Editing a minibinder against transcription elongation factor GreA

Target, GreA from Clostridiaceae: MKNTILTPSGVAKLEEELELRTGEKRKEITAAIKEAKGHGDLSENAEYDAAKDDEATNNDRVIKIQELLRSCTVVEDYSNDEHLGLGGEADIKFLDTDDIEKVCLVSTVETDPELMNISIESPLGMAIYKKSLGDKCIVLAPEGNYEVTIEKIY

Starting binder, 69 residues: SMEERFREYLIEKFKKAGMDPEETERKLEELIRKGGSKDFFRLIIAIDYFDPEELLEFFERLVRRYENQ

In silico complex, binder last:
Amino acid sequence: MKNTILTPSGVAKLEEELELRTGEKRKEITAAIKEAKGHGDLSENAEYDAAKDDEATNNDRVIKIQELLRSCTVVEDYSNDEHLGLGGEADIKFLDTDDIEKVCLVSTVETDPELMNISIESPLGMAIYKKSLGDKCIVLAPEGNYEVTIEKIY
Amino acid sequence: SMEERFREYLIEKFKKAGMDPEETERKLEELIRKGGSKDFFRLIIAIDYFDPEELLEFFERLVRRYENQ
């Protein structure tokens, strides 16, 4: 099985989520199950069924987080003003359109398309990872190849 | 063009997720017109990250931001 790549901040985020899900969230779910039982016959209790589904979902996520933390490889690979690395922000120019967009290069677990946080394992991420200012990079994407340049590294 | 290839890719993916191609095209045109290049590139990033149903949900969330404009 492939080991998940995490940064120290990615580990911290997963550990924080784990603490929430085994603490406050579990207490809330347990209280919801208890309240639903107090409302009567469990055979026709939609509140009980929903609370049990929440419990199962929460437990599944806890197991997944524990597996990720157990099997991950933690990488500290910092960006600098000459090379784009993990956690680095850069202005990327899309050569077909001349558009420039700011992205942040992160681990897969930290990916967030809304925030323009891209994984080093994604097609775009692999193309720009460890590249330097001004480098022309070819992105080998399943939806079609395209070219970018690194216009600025922060 | 890069935009045309990505448009065709999204239409095919969303068709498999249950959205009519004409609806996808209309919503995508509106998204690009109002959200500009940034929302287009959010979709490019999302293609490589989400499965088709998640991608559709993300797309619809982006589109909803502009429905009252």

The site on the target combines nonpolar residues (F94, P113, M116, I118, P123, Y146) with acidic ones (D96, D99, E101, E114, E143). The binder meets it mainly through helix 3, supported by helices 1 and 4.

All structures and effects on binding described here come from prediction, not laboratory testing. Each step edits the current lead, the best design so far, and is compared with it.

Step 1. Where does the S37H, R42D variant land relative to the current lead? Result: Far below it in predicted binding. In binder helix 3, S37 hydrogen-bonds to target E101, while R42 touches M116 and hydrogen-bonds to the backbone of E114. The variant has no reliable pose. Putting an acid beside E114 is a plausible cause, though the edits are not separated.

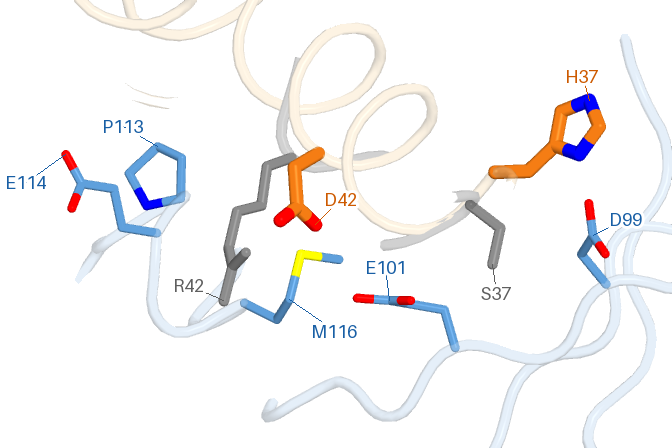
R42D and S37H near target D99, E101, E114 and M116, with old side chains gray, new ones orange and target residues blue. Dashes in these pictures mark polar contacts in a single prediction; the text goes by what most predictions agree on, which may be fewer bonds.

Step 2. True or false: M2N with I45V would weaken predicted binding. Result: True, and severely. Binder M2 (helix 1) rests against target F94, D96 and Y146, and I45 (helix 3) against P113, M116 and I118. No dependable complex emerges, perhaps because both edits remove nonpolar surface.

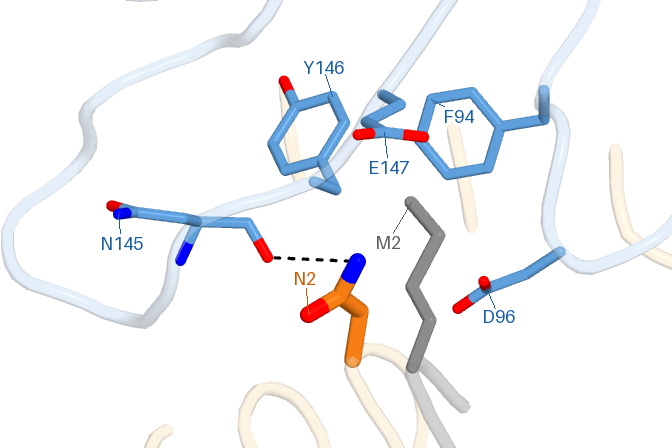
M2N beside target F94, D96 and Y146.

Step 3. After R5Q and L62V, does predicted binding go down? Result: No, it stays about level. In helix 1, Q5 trades arginine's hydrogen bond to the target N145 backbone for contact with G144. Position 62, in helix 4, only grazes target E114 either way. The current lead stands.

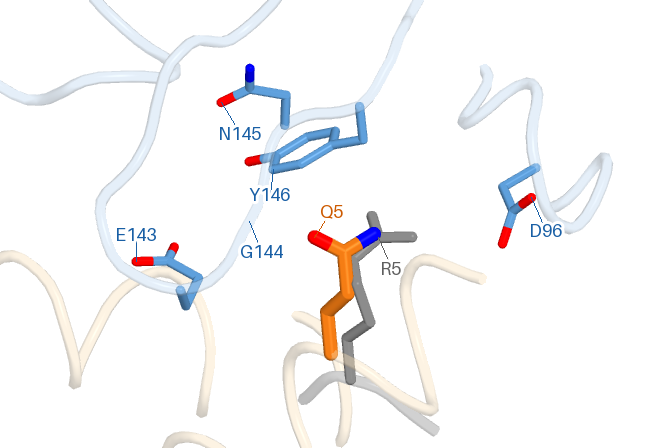
R5Q near target G144 and N145.

Step 4. Where does I44M rank against the current lead? Result: About on par in the prediction. I44, in helix 3, only brushes target E143 and Y146. The longer methionine settles against Y146, but the added contact brings no clear benefit and the edit is not kept.

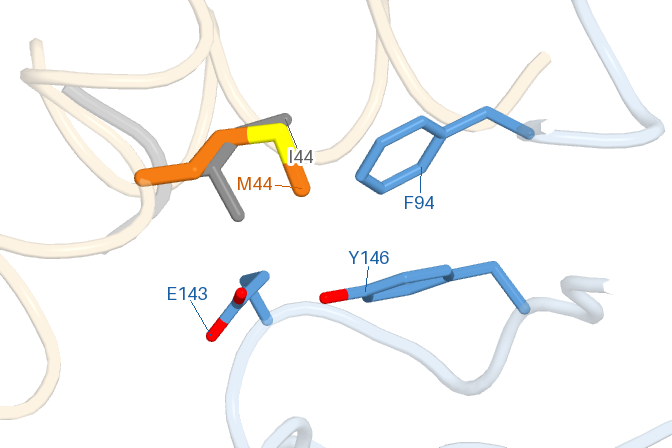
I44M with target F94, E143 and Y146.

Step 5. True or false: D48M would cost the binder some predicted binding. Result: True, a great deal. D48, in helix 3, lies against target P123 and close to E143. Methionine removes that like-charge pairing, yet the model cannot place the variant with confidence. The position may need a polar group.

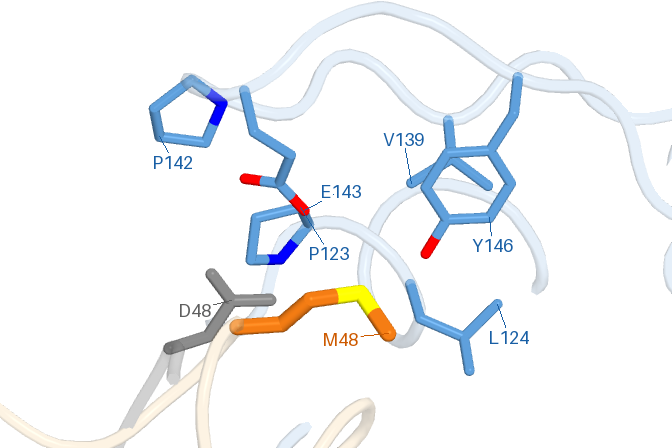
D48M near target P123, P142 and E143.

Step 6. Does predicted binding fall after S37E and I44V? Result: Yes, it falls. Both edits are in helix 3, and the pose becomes uncertain. Glutamate in place of S37 would add negative charge between target D99 and E101, a likelier problem than trimming the peripheral I44, although either could contribute.

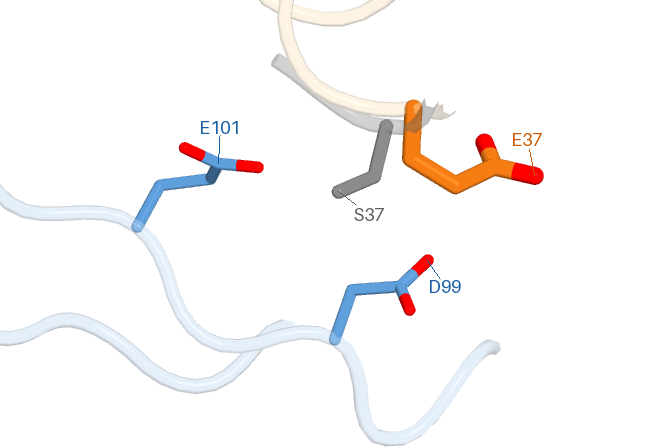
S37E beside target D99 and E101.

Step 7. Where does Y9R with A46L land? Result: Below the current lead in modelled binding. Binder Y9 (helix 1) lies on target E143, and A46 (helix 3) on P113. No trustworthy pose remains. Arginine might suit an acidic neighbour, but it gives up the ring, and leucine may crowd P113.

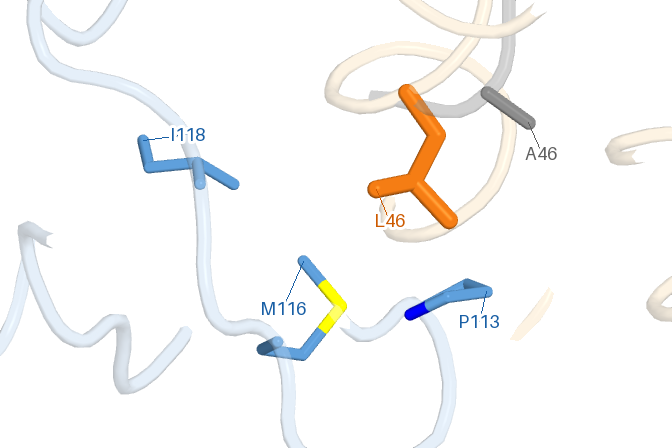
A46L near target P113, M116 and I118.

Step 8. True or false: I47A with Y49H would weaken predicted binding. Result: False; it strengthens. In helix 3, A47 gives up isoleucine's faint contact with target E143, while the smaller, more polar ring of H49 keeps tyrosine's contacts with T111 and P113. These contacts do not explain the gain. Both edits enter the current lead.

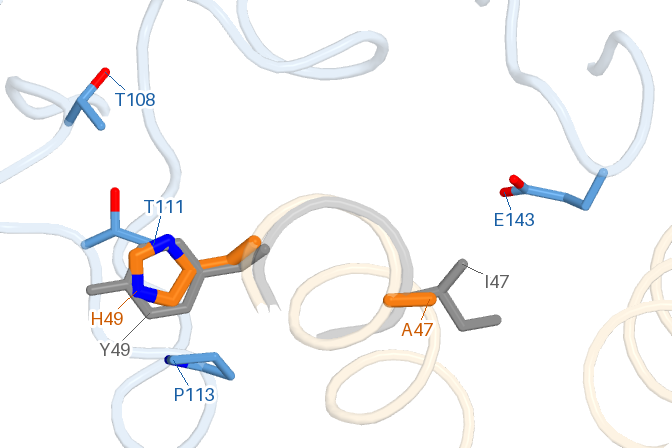
Y49H and I47A with target T111, P113 and E143.

Step 9. After E3I and S37H, does predicted binding drop? Result: No, it holds about steady. I3, in helix 1, still touches target T97 and removes a like charge near D99. H37 hydrogen-bonds to D99 instead of E101, and binder K38 loses its backbone bond to E101. Neither edit is kept, but tolerance of H37 here points toward R42D as the trouble in step 1.

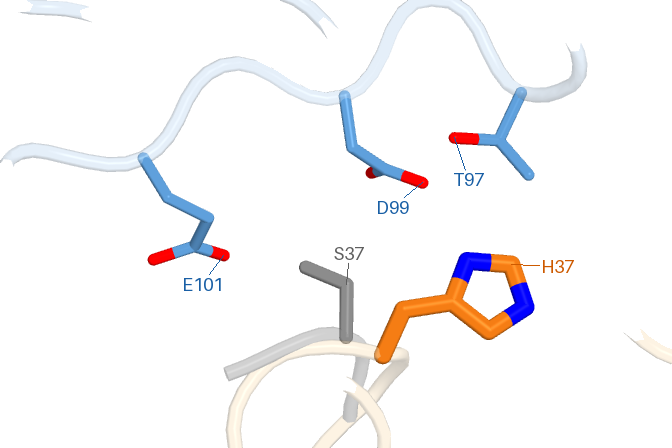
S37H with target T97, D99 and E101.

Step 10. Where does the I45L, L62Y variant fall relative to the current lead? Result: Below it in the prediction. L45 keeps target M116 and I118 but loses P113, while the larger Y62 reaches E114. Binder S37 also loses D99 and E101, despite new contacts from F6 and I44. With step 2, this hints that isoleucine's shape matters, though neither step isolates it.

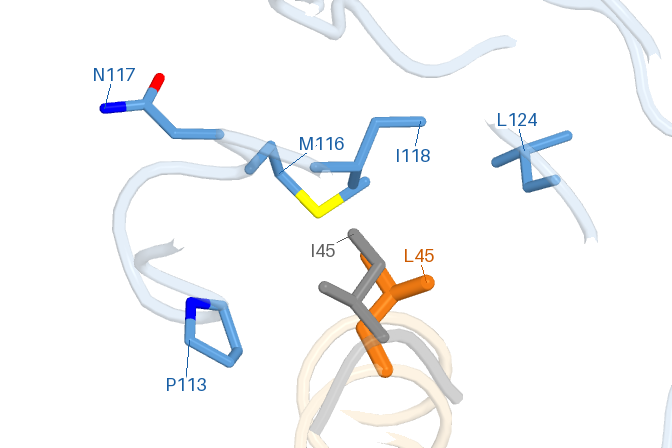
I45L near target P113, M116 and I118.

Step 11. True or false: R42F with F50L would reduce predicted binding. Result: True, sharply. F42 has no side-chain donor to replace arginine's hydrogen bond to target E114. L50, in the loop after helix 3, removes a ring that lies against P113. No convincing pose is found, and either loss could be responsible.

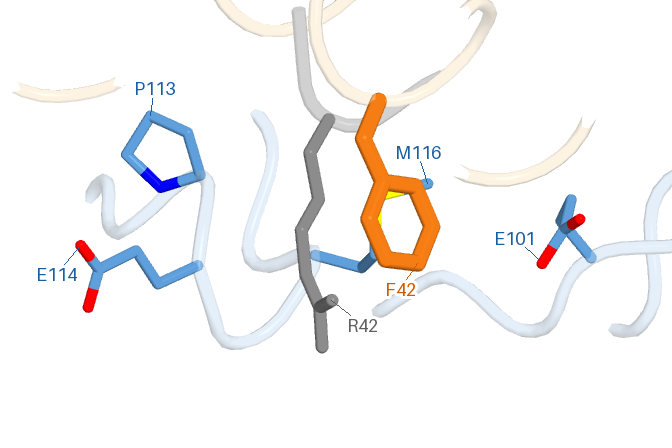
R42F near target E114 and M116.

Step 12. Does A46P lower predicted binding? Result: Yes, by a wide margin. A46 touches target P113 from within helix 3, and the variant cannot be placed reliably. Proline lacks the backbone NH that a helix needs, so it probably distorts the binder's main contact surface.

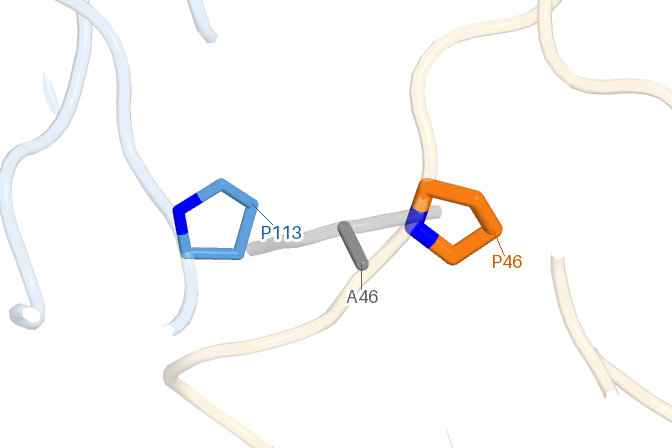
A46P, laid onto the earlier design's pose, beside target P113.

Step 13. Where does S1A with F50M land? Result: Below the current lead in computed binding. The binder's first residue only skims target D96 either way. M50 largely withdraws from P113, H49 loses it too, and Y9 leaves P142, although K38 and R42 gain contacts. The flat ring of F50 probably covers P113 better than a flexible chain does.

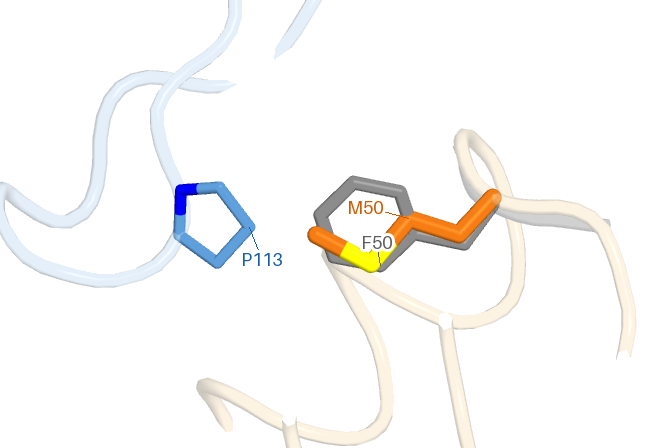
F50M beside target P113.

Step 14. True or false: R7K would cost some predicted binding. Result: False; it is roughly retained. Neither residue at this helix 1 position makes lasting contact with the target, and the positive charge is preserved. The current lead is unchanged.

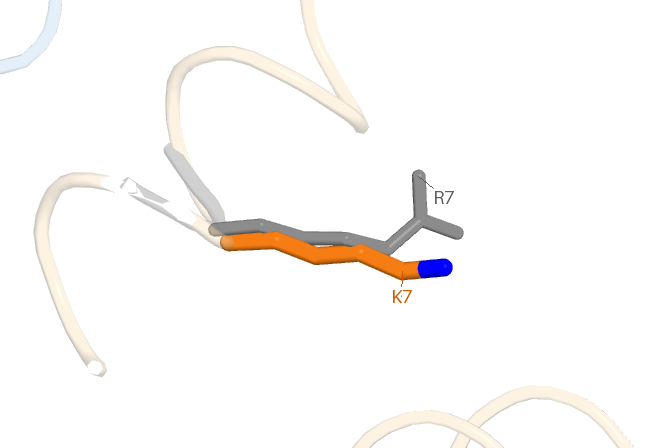
R7K, with no target residue close enough to be drawn.

Step 15. After F6N, does predicted binding go down? Result: Yes, steeply. F6, in helix 1, rests on target E143, and with asparagine no pose is secure. This short side chain may fail to reach the target, and its low helix propensity may also hurt.

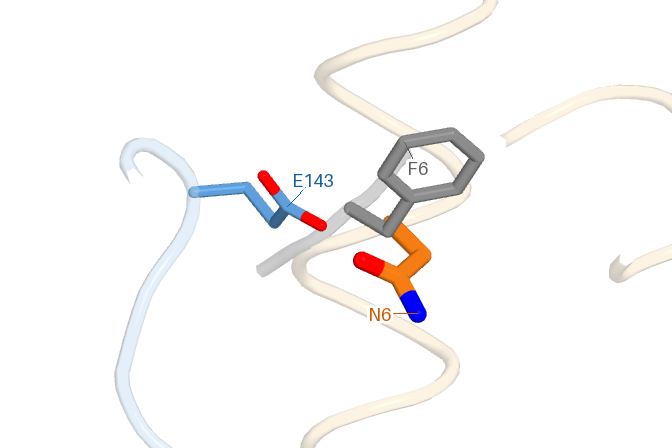
F6N near target E143.

Step 16. Where does E3Q with F58E stand against the current lead? Result: About on par in the prediction. Q3 sheds the like charge near target D99. In helix 4, E58 abandons phenylalanine's packing on P113 and E114 and brings an acid near E114. Binder R42 gains contact with P113 and a salt bridge to E114, which may compensate. Neither edit is kept.

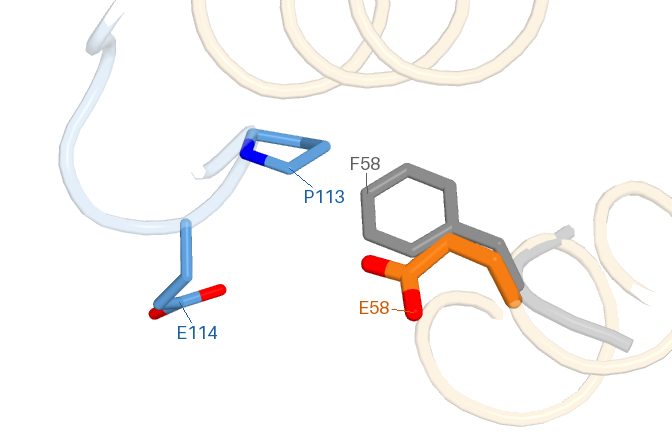
F58E with target P113 and E114.

Step 17. True or false: S37M with F41E would weaken predicted binding. Result: False; it stays about the same, in a shifted pose. In helix 3, M37 moves to target T97. E41 still touches F94 and hydrogen-bonds to T97, despite sitting near acidic D99. Binder R42 gains a salt bridge to E101, while M2 loses its backbone bond to D96. The exchanges seem to balance, and the current lead stays.

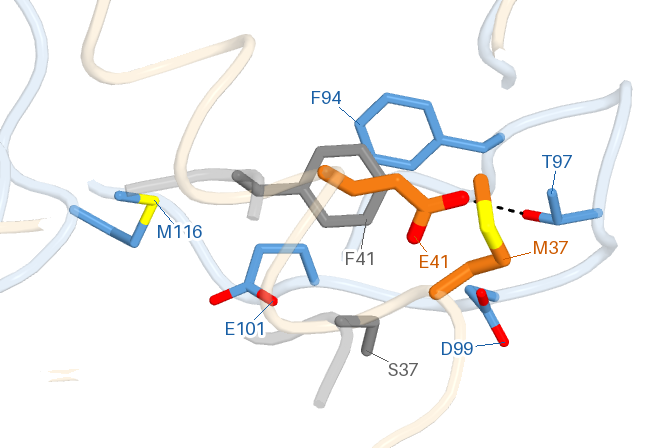
F41E and S37M with target F94, T97, D99 and E101.

Step 18. Does predicted binding decline after K38R and D48H? Result: No, it rises. In helix 3, R38 keeps lysine's contacts with target E101 and adds a salt bridge to it, a hydrogen bond to the K102 backbone and packing on M116. H48 stays on P123, reaches P142 and hydrogen-bonds to E143, replacing a like-charge pairing with a bond that the methionine of step 5 could not offer. Binder R42 also gains a salt bridge to E114. The edits share the credit and both join the current lead.

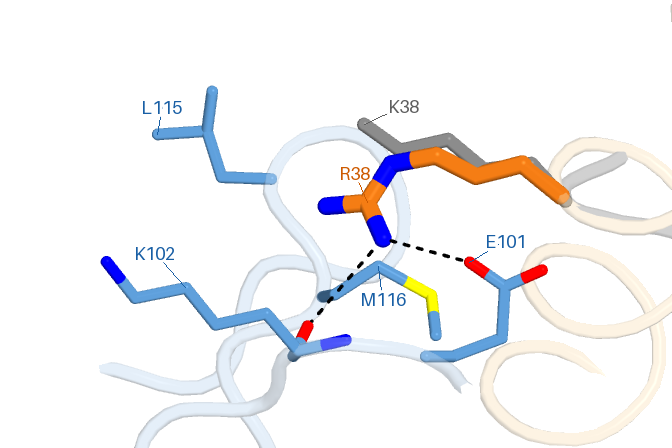
K38R with target E101, K102 and M116.

Step 19. Where does F6R land relative to the current lead? Result: Above it in predicted binding. R6 gives up phenylalanine's contact with target E143 and forms a salt bridge with D96. Binder M2 picks up E143 and G144, while backbone-mediated hydrogen bonds from M2 to D96 and R5 to N145 disappear. Unlike asparagine, arginine is long, charged and comfortable in a helix, which probably explains the contrast with step 15. The edit is kept.

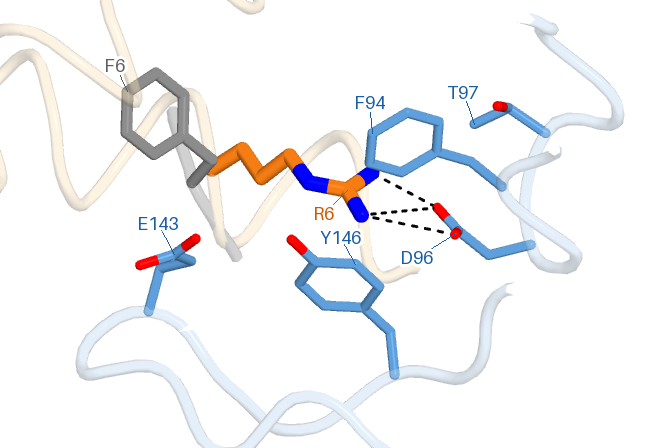
F6R near target D96 and E143.

The best design carries F6R, K38R, I47A, D48H and Y49H. It ranks far above the start, with a confidently predicted interface.

Final binder: SMEERRREYLIEKFKKAGMDPEETERKLEELIRKGGSRDFFRLIIAAHHFDPEELLEFFERLVRRYENQ

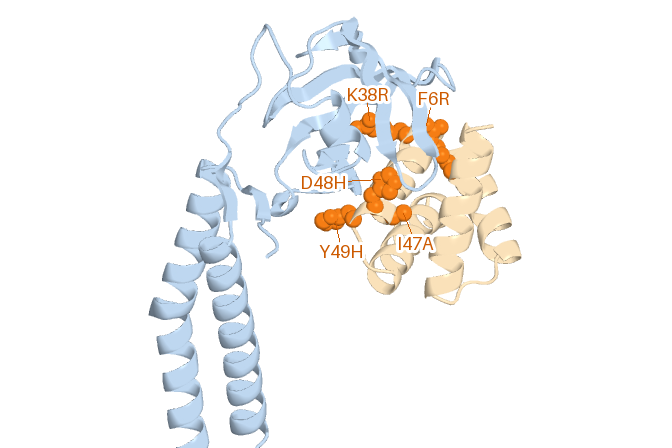
The whole final complex, with the target pale blue, the binder pale orange and side chains that differ from the start as orange spheres.

The predictions favor a binder that covers this target's nonpolar patches and meets the surrounding acids with positive charges or hydrogen-bond donors. Binder I45, A46 and F50 cover target P113, with I45 extending to M116 and I118. The preference appears to be for isoleucine at 45, a small helix-friendly residue at 46 and an aromatic ring at 50, though the evidence comes mostly from paired edits. Binder M2 supplies nonpolar contact with target Y146.

Among the polar contacts, the predictions favor binder R6 facing target D96, R38 facing E101, R42 facing E114 and H48 facing E143, while R65 retains its untested salt bridge to E114. A47 and H49 are favored as a pair. Binder positions 3, 5, 7, 41, 44, 58 and 62 each accept at least one replacement with little predicted change.

The predictions disfavor proline at binder position 46, asparagine at 6 and methionine at 48 and, less certainly, acids at 37 or 42 and the loss of nonpolar bulk at 2 or 45.